Mutating a minibinder against a fungal cupin domain

The target was a ChrR-like cupin domain-containing protein from the Fusarium fujikuroi species complex.

Target sequence: MATTTQTITTIASTSKKEELKERADQAAVPDDLVVPGIFDSECDERLWVPQAPDVWFRPLLLSVSGCYFVNILRVRRSGILSRHRHAGCVHATVLKGRWHYLEHPWWATEGGYVFEPPGDIHTLEVPEDVKEMVTMFHVTGAYIYVDPDGNPVGVEDVFSKLDKARKHYEAVGLGASFADQFVR

Starting binder sequence: GKKDDEEIERRIRALRRYLKSMGVSDEESEKVVSEVEEKFEKGDMTAHEKTRVIFRVLMEYGLFEPI

Computed backbone of the complex, before any changes:
């Protein structure tokens, strides 16, 4: 017992000194995440995770530690997409095309930025003349699909997005762990 | 006002586009649209109330897709 304790202490002391030296240079923060080509909706098709017919998402950041995600939504159909409530705030940057919520008079236009406080129930619509809509969404918390009376019928959060991405990347030959690069 | 009428027209166009994307016949689409328009005429509604009406009518016709 005492000999084992001394040996462990000695080994830990030496390793800790070297670990502390390396930590002074790098270990204070998580690694950066750099994703190029966010304007390219025609990038490697395998990157696009199906969400619904003619609707895909492409992960940029899956922050499990912060309970939020950033993804690019690509829509190649017009019309109503979904009715939902946001349980957290949303930041949207429109990369291509335009969209609006039926419940509000404003439009999210190409090159524009939208900040959405939490709590609203809204319905995204892509107008008929828009052949492709591409928006980077930073979604805090979750979005909750609702029925007409506002009752929850489904949820999307960082964990469901990660699961969907892992399943899709496995199915297309990139491997499920390909999604893990976006996790922080 | 005039902006309210434009909002209603946009909603009806969006509804028609949705019904077309679902493969709904012109005949059934006109039934859905007519019912929504009738409900819109019954009183002042907020934008949220109008959208709720659209989805309730879609649900009645078995055309609501929640996700």
């Amino acid at each position: 017992m005492a000999t084992t304790t001394q040996t462990i202490t000695t080994i830990a002391s030496t390793s800790k000194k070297e670990e502390l030296k390396e930590r002074a240079d790098q270990a204070a923060v998580p690694d950066d995440l750099v994703v190029p080509g966010i304007f390219d909706s025609e990038c490697d098709e395998r990157l696009w995770v199906p969400q619904a017919p003619d609707v895909w998402f492409r992960p940029l950041l899956l922050s499990v530690s912060g309970c939020y995600f950033v993804n690019i939504l690509r829509v190649r159909r017009s019309g109503i997409l979904s009715r939902h409530r946001h349980a957290g705030c949303v930041h949207a940057t429109v990369l291509k095309g335009r969209w609006h919520y039926l419940e509000h008079p404003w439009w999210a236009t190409e090159g524009g930025y939208v900040f959405e406080p939490p709590g609203d129930i809204h319905t995204l619509e892509v107008p008929e003349d828009v052949k492709e809509m591409v928006t980077m969404f930073h979604v805090t918390g979750a979005y909750i699909y609702v029925d007409p009376d506002g009752n929850p019928v489904g949820v999307e959060d960082v964990f469901s997005k990660l699961d969907k991405a892992r399943k899709h990347y496995e199915a297309v030959g990139l491997g499920a762990s390909f999604a893990d690069q976006f996790v922080r | 006002g005039k902006k309210d009428d434009e909002e209603i027209e946009r909603r009806i166009r969006a509804l028609r586009r949705y019904l077309k994307s679902m493969g709904v016949s012109d005949e059934e689409s006109e039934k859905v649209v007519s019912e929504v328009e009738e409900k819109f005429e019954k009183g002042d509604m907020t934008a949220h109330e109008k959208t709720r009406v659209i989805f309730r009518v879609l649900m009645e016709y078995g055309l609501f897709e929640p996700i």

All structures and changes in binding described here were predicted by computation rather than measured.

The first mutant carried A14H, and following this mutation the binder was predicted to hold the target far less tightly than the starting parent sequence did. Ala14, in the binder's first helix, had rested against target Glu125. With histidine there, no reliable binding arrangement emerged, possibly because the ring needed more room than the methyl group it replaced. Alanine was kept.

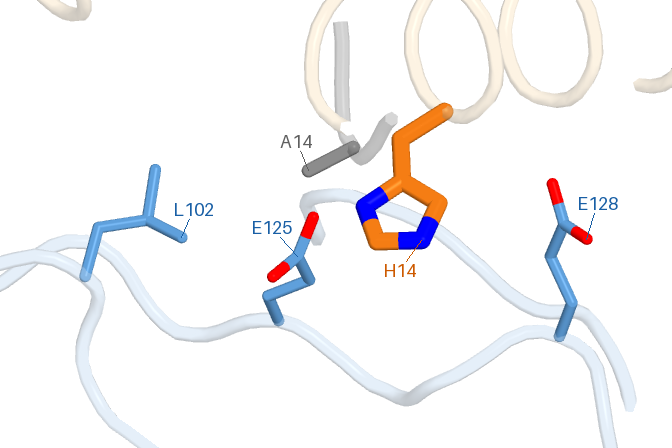
A14H beside target Leu102, Glu125 and Glu128, with the old side chain in gray, the new one in orange and target residues in blue. The close-ups each come from a single predicted structure, whose polar contacts are dashed; only those that persist from model to model count as bonds in the text.

When the H48W mutant was assessed, it was computed to bind far less strongly than the parent sequence. His48, in the binder's third helix, had lain against target Glu103 and hydrogen-bonded to target Asp120 and the backbone of Ile121. The mutant could not be placed on the target with confidence. Tryptophan was probably too bulky to reproduce these polar contacts, and histidine stayed.

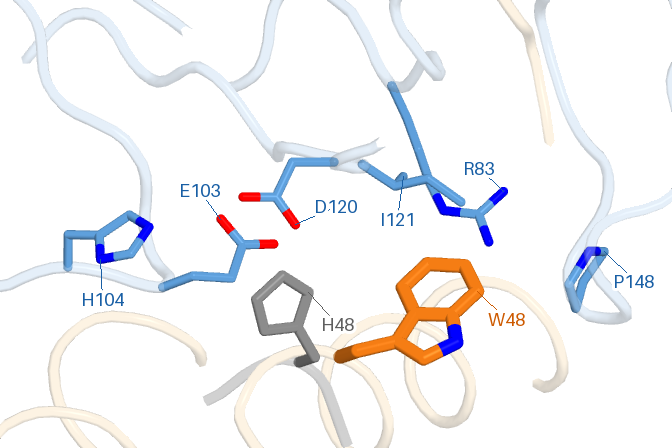
H48W near target Glu103, Asp120 and Ile121.

For the R10Y mutant, predicted binding strength was higher than for the parent sequence. Arg10, in the binder's first helix, had only grazed target His100. Tyr10 hydrogen-bonded to target His100 and Glu125 and packed against both, as well as against Trp107. A rigid ring tipped with a hydroxyl apparently suited this partly aromatic, partly polar patch, although binder His48 lost its bond to the target backbone in this model. R10Y entered the parent sequence.

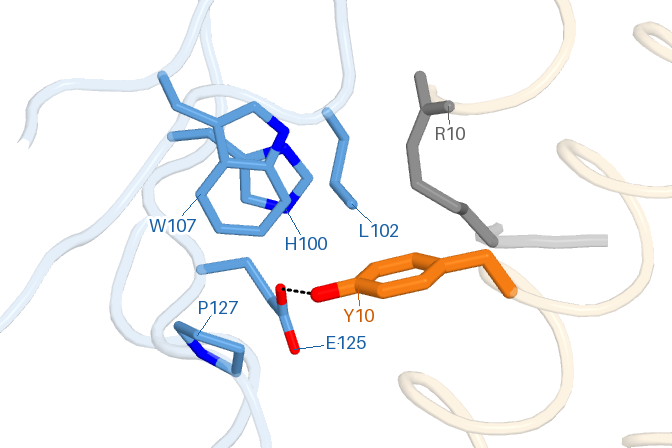
R10Y with target His100, Trp107 and Glu125.

In terms of predicted binding, the F55V mutant was severely impaired. Phe55, in the binder's third helix, had spanned target Arg83, Thr123 and Pro148. Valine gave no dependable model of the complex, and was presumably too short to fill the space left by the ring. The mutation was dropped.

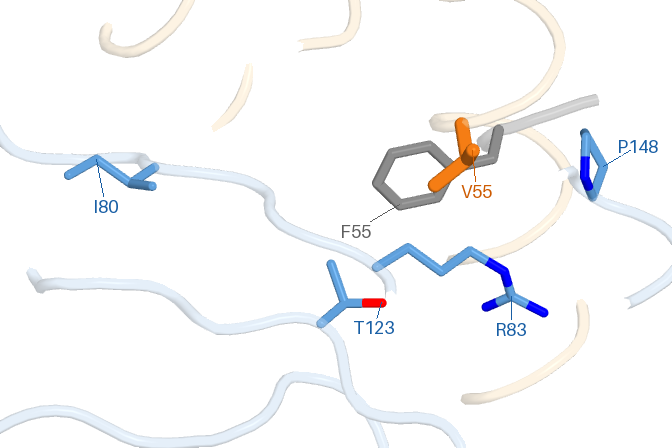
F55V among target Ile80, Arg83, Thr123 and Pro148.

The R17M mutant's affinity was estimated to be lower than that of the parent sequence. Arg17, in the binder's first helix, had formed salt bridges with target Glu125 and Glu128. Methionine touched target Ser78 and Glu128 but offered no charge to this acidic patch, which likely accounted for the decline. Arginine was retained.

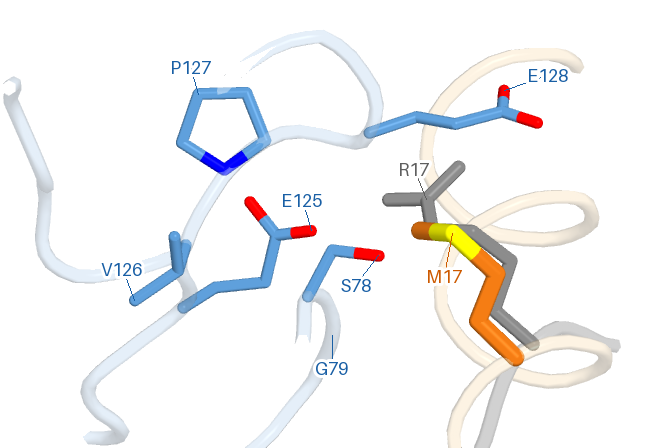
R17M near target Ser78, Glu125 and Glu128.

With R11K, the modelled interaction was greatly reinforced. In the binder's first helix, lysine did what arginine had done, lying against target Leu102 and hydrogen-bonding to its backbone. Elsewhere, binder Tyr10 gained contact with that leucine, and binder Arg52 no longer sat close to the like charge of target Arg83. These shifts may have helped, but the contacts of Lys11 itself did not explain so large a gain. R11K was carried forward.

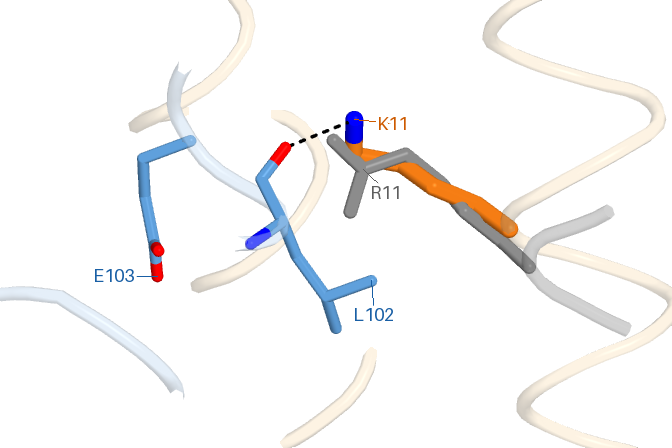
R11K beside target Leu102 and Glu103.

Following F55I, the binder was expected to bind far less tightly than the parent sequence. Isoleucine kept contact with target Arg83 and Thr123 and reached Ile80, but lost Pro148. Binder Tyr18 and Thr51 gained contacts, while binder Tyr10 lost its packing against target Leu102 and Glu125, and binder Arg52 again approached target Arg83. A branched side chain seemed to seat the helix differently from a flat ring. Phe55 stayed.

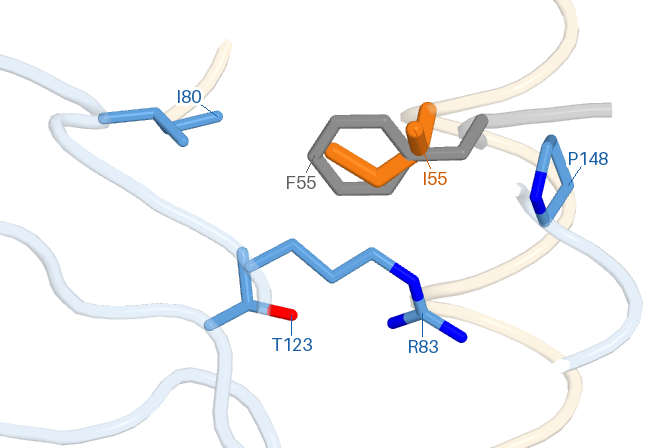
F55I with target Ile80, Arg83, Thr123 and Pro148.

On assessment, the T51V mutant was predicted to bind more strongly than the parent sequence. Both side chains, in the binder's third helix, lay against target Leu102 and Glu103. Valine resembles threonine in shape but has a methyl in place of the hydroxyl, so the gain plausibly came from setting a less polar surface beside the leucine. T51V joined the parent sequence.

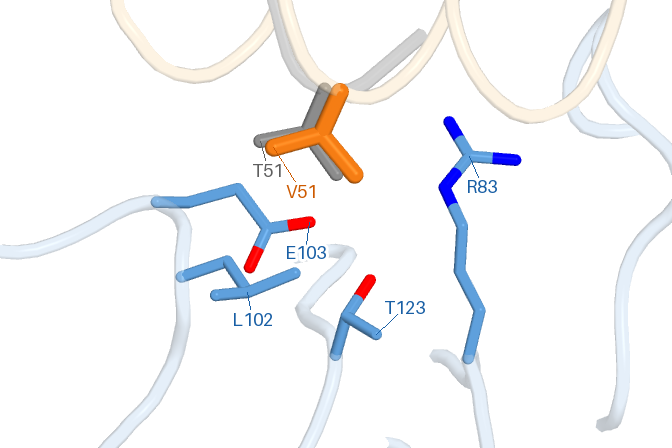
T51V near target Arg83, Leu102, Glu103 and Thr123.

For the I67F mutant, computed binding strength seemed about level with the parent sequence. Ile67, at the end of the binder's terminal loop, had leaned on target Tyr145. Phenylalanine kept that contact and added target Gly154, but the extra surface brought no clear benefit, and isoleucine remained.

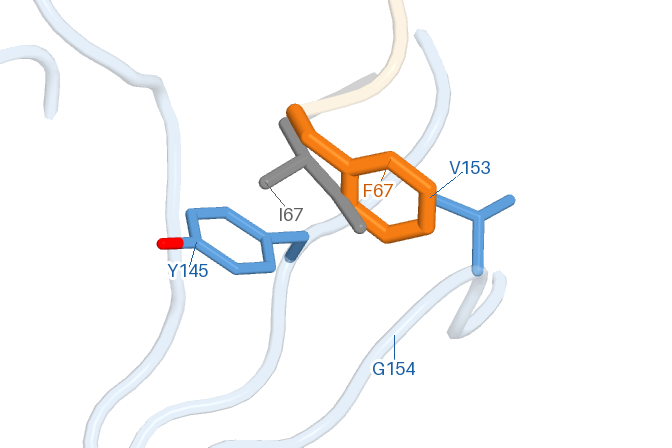
I67F beside target Tyr145, Val153 and Gly154.

As for the M59I mutant, its predicted binding was impaired. Isoleucine, like methionine, reached target Pro148 from the binder's third helix. However, binder Phe55 lost contact with that proline, and binder Phe64 parted from both it and target Asp147. Branching close to the backbone may have displaced these rings, and new contacts from binder Arg56 and Ile67 apparently did not compensate. Met59 was kept.

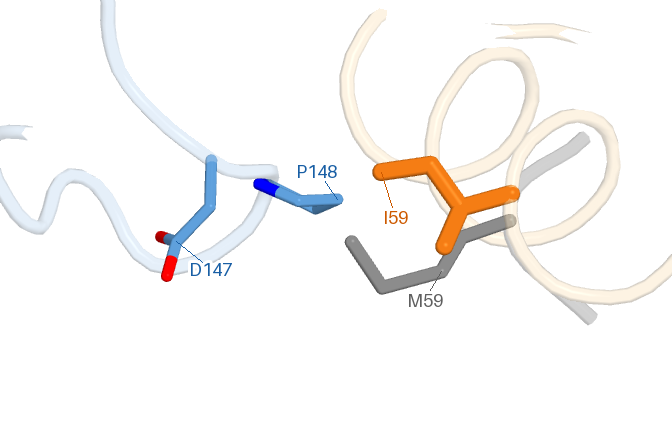
M59I next to target Asp147 and Pro148.

The V51I mutant's affinity was estimated to be close to that of the parent sequence. The longer side chain met the same target residues, Leu102 and Glu103. Binder Arg56 gained contact with target Pro148, and binder Ile67 exchanged target Tyr145 for Leu81 and Ser82. The site seemed to tolerate an extra carbon without rewarding it, and valine stayed.

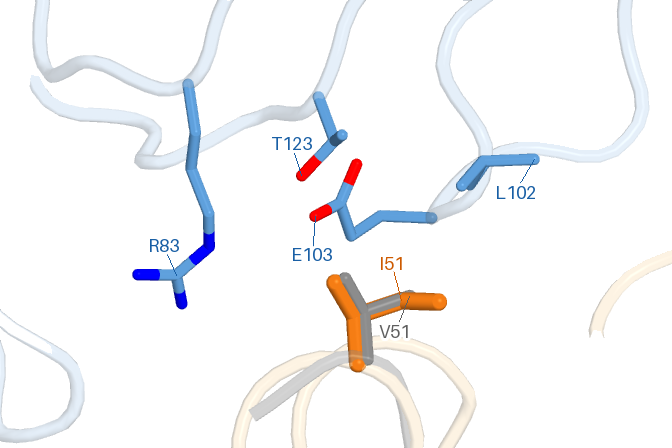
V51I with target Arg83, Leu102, Glu103 and Thr123.

Owing to R52L, the predicted interaction was badly undermined. Arg52, in the binder's third helix, had rested on target Pro148, and the mutant yielded no trustworthy placement. That contact alone did not explain the loss, especially as leucine removed any chance of repulsion from target Arg83. The mutation was discarded.

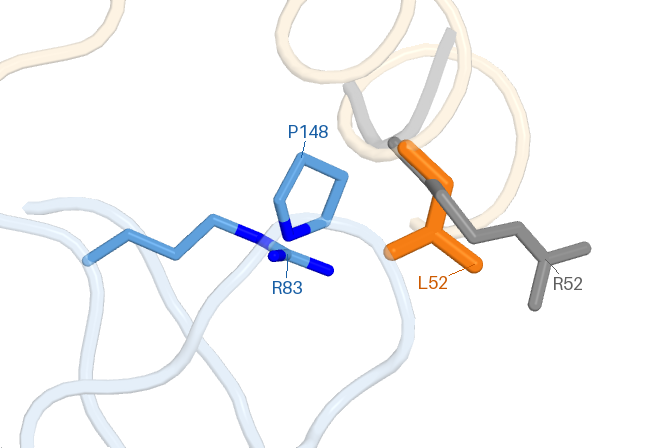
R52L laid onto the pose of the parent sequence, near target Arg83 and Pro148.

After F64I, the binder was computed to hold the target far less tightly than the parent sequence did. Phe64, in the binder's terminal loop, had covered target Asp147 and Pro148, whereas isoleucine made no lasting contact. Binder Phe55 also lost that proline, though binder Arg56 gained it, and binder Arg52 drew near target Arg83. The ring's reach probably helped to organize the packing around the proline. Phenylalanine was retained.

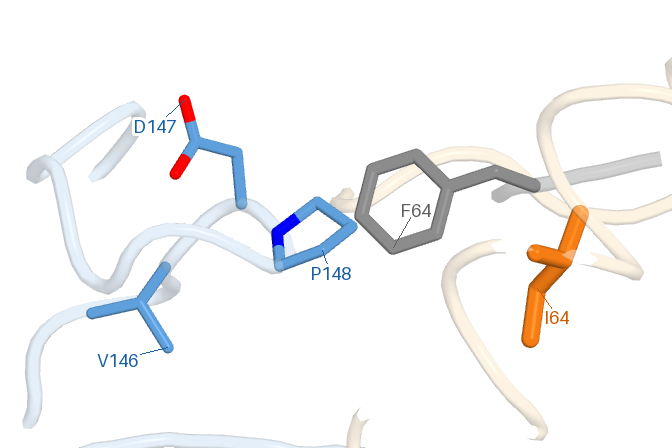
F64I near target Val146, Asp147 and Pro148.

Assessed against the target, the A47N mutant was predicted to bind about as strongly as the parent sequence. Asparagine, early in the binder's third helix, touched target Glu103 as alanine had, and its amide found no hydrogen-bonding partner on the target. Binder Tyr10 lost its hydrogen bond to target His100, at no evident overall cost. Alanine remained.

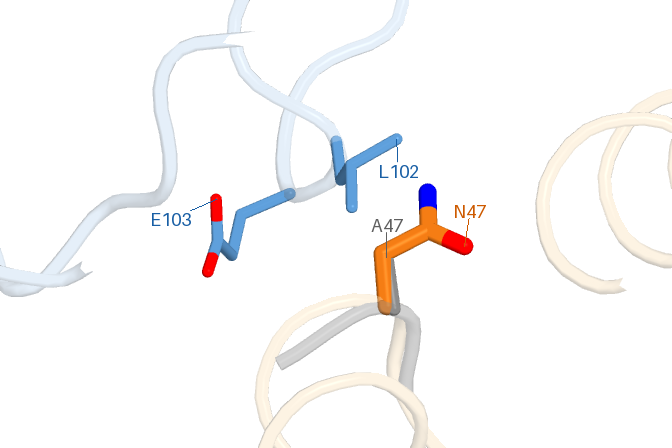
A47N beside target Leu102 and Glu103.

For the F55M mutant, modelled binding strength was far lower than for the parent sequence. Methionine touched target Ile80, Arg83 and Pro148 but left Thr123 to binder Val51, and binder His48 lost its hydrogen bond to the backbone of target Ile121. Together with the valine and isoleucine mutants, this suggested that the site needed the shape of the ring as well as its hydrophobicity. Phe55 was kept.

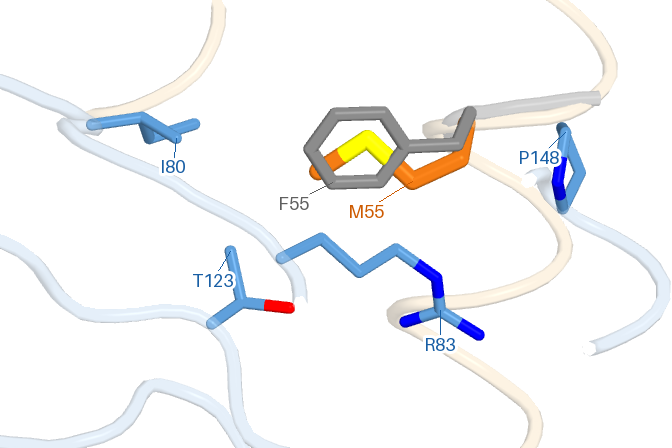
F55M among target Ile80, Arg83, Thr123 and Pro148.

The best design combined R10Y, R11K and T51V. It had a confidently modelled interface and was predicted to bind far better than the starting binder.

Final binder sequence: GKKDDEEIEYKIRALRRYLKSMGVSDEESEKVVSEVEEKFEKGDMTAHEKVRVIFRVLMEYGLFEPI

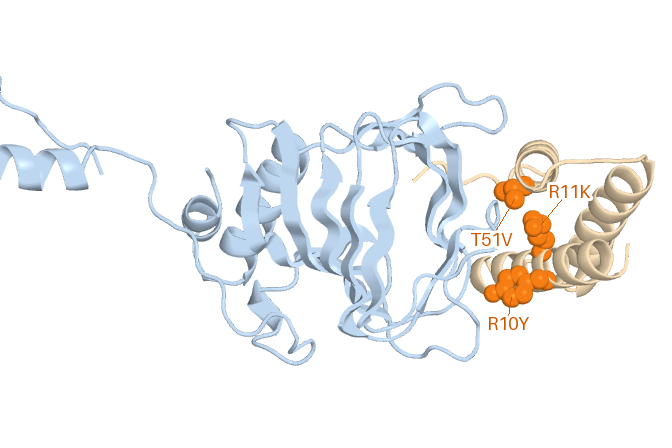
The whole final complex, with the target in pale blue, the binder in pale orange and the side chains changed by R10Y, R11K and T51V as orange spheres.

In the binder's first helix, the predictions favored tyrosine at position 10 against target His100, Trp107 and Glu125, lysine at 11 by target Leu102, a small residue at 14, and a positive charge at 17 facing the target's glutamates. In the third helix, they favored histidine at 48 for hydrogen bonds to target Asp120 and Ile121, and valine or isoleucine at 51 beside target Leu102. Around target Pro148, they favored keeping binder Arg52, Phe55, Met59 and Phe64.

Binder positions 47 and 67 each tolerated the one alternative tried. The changes to avoid, by these predictions, were added bulk at 14 or 48, a hydrophobic replacement for arginine at 17 or 52, branching near the backbone at 59, and an aliphatic side chain in place of the ring at 55 or 64.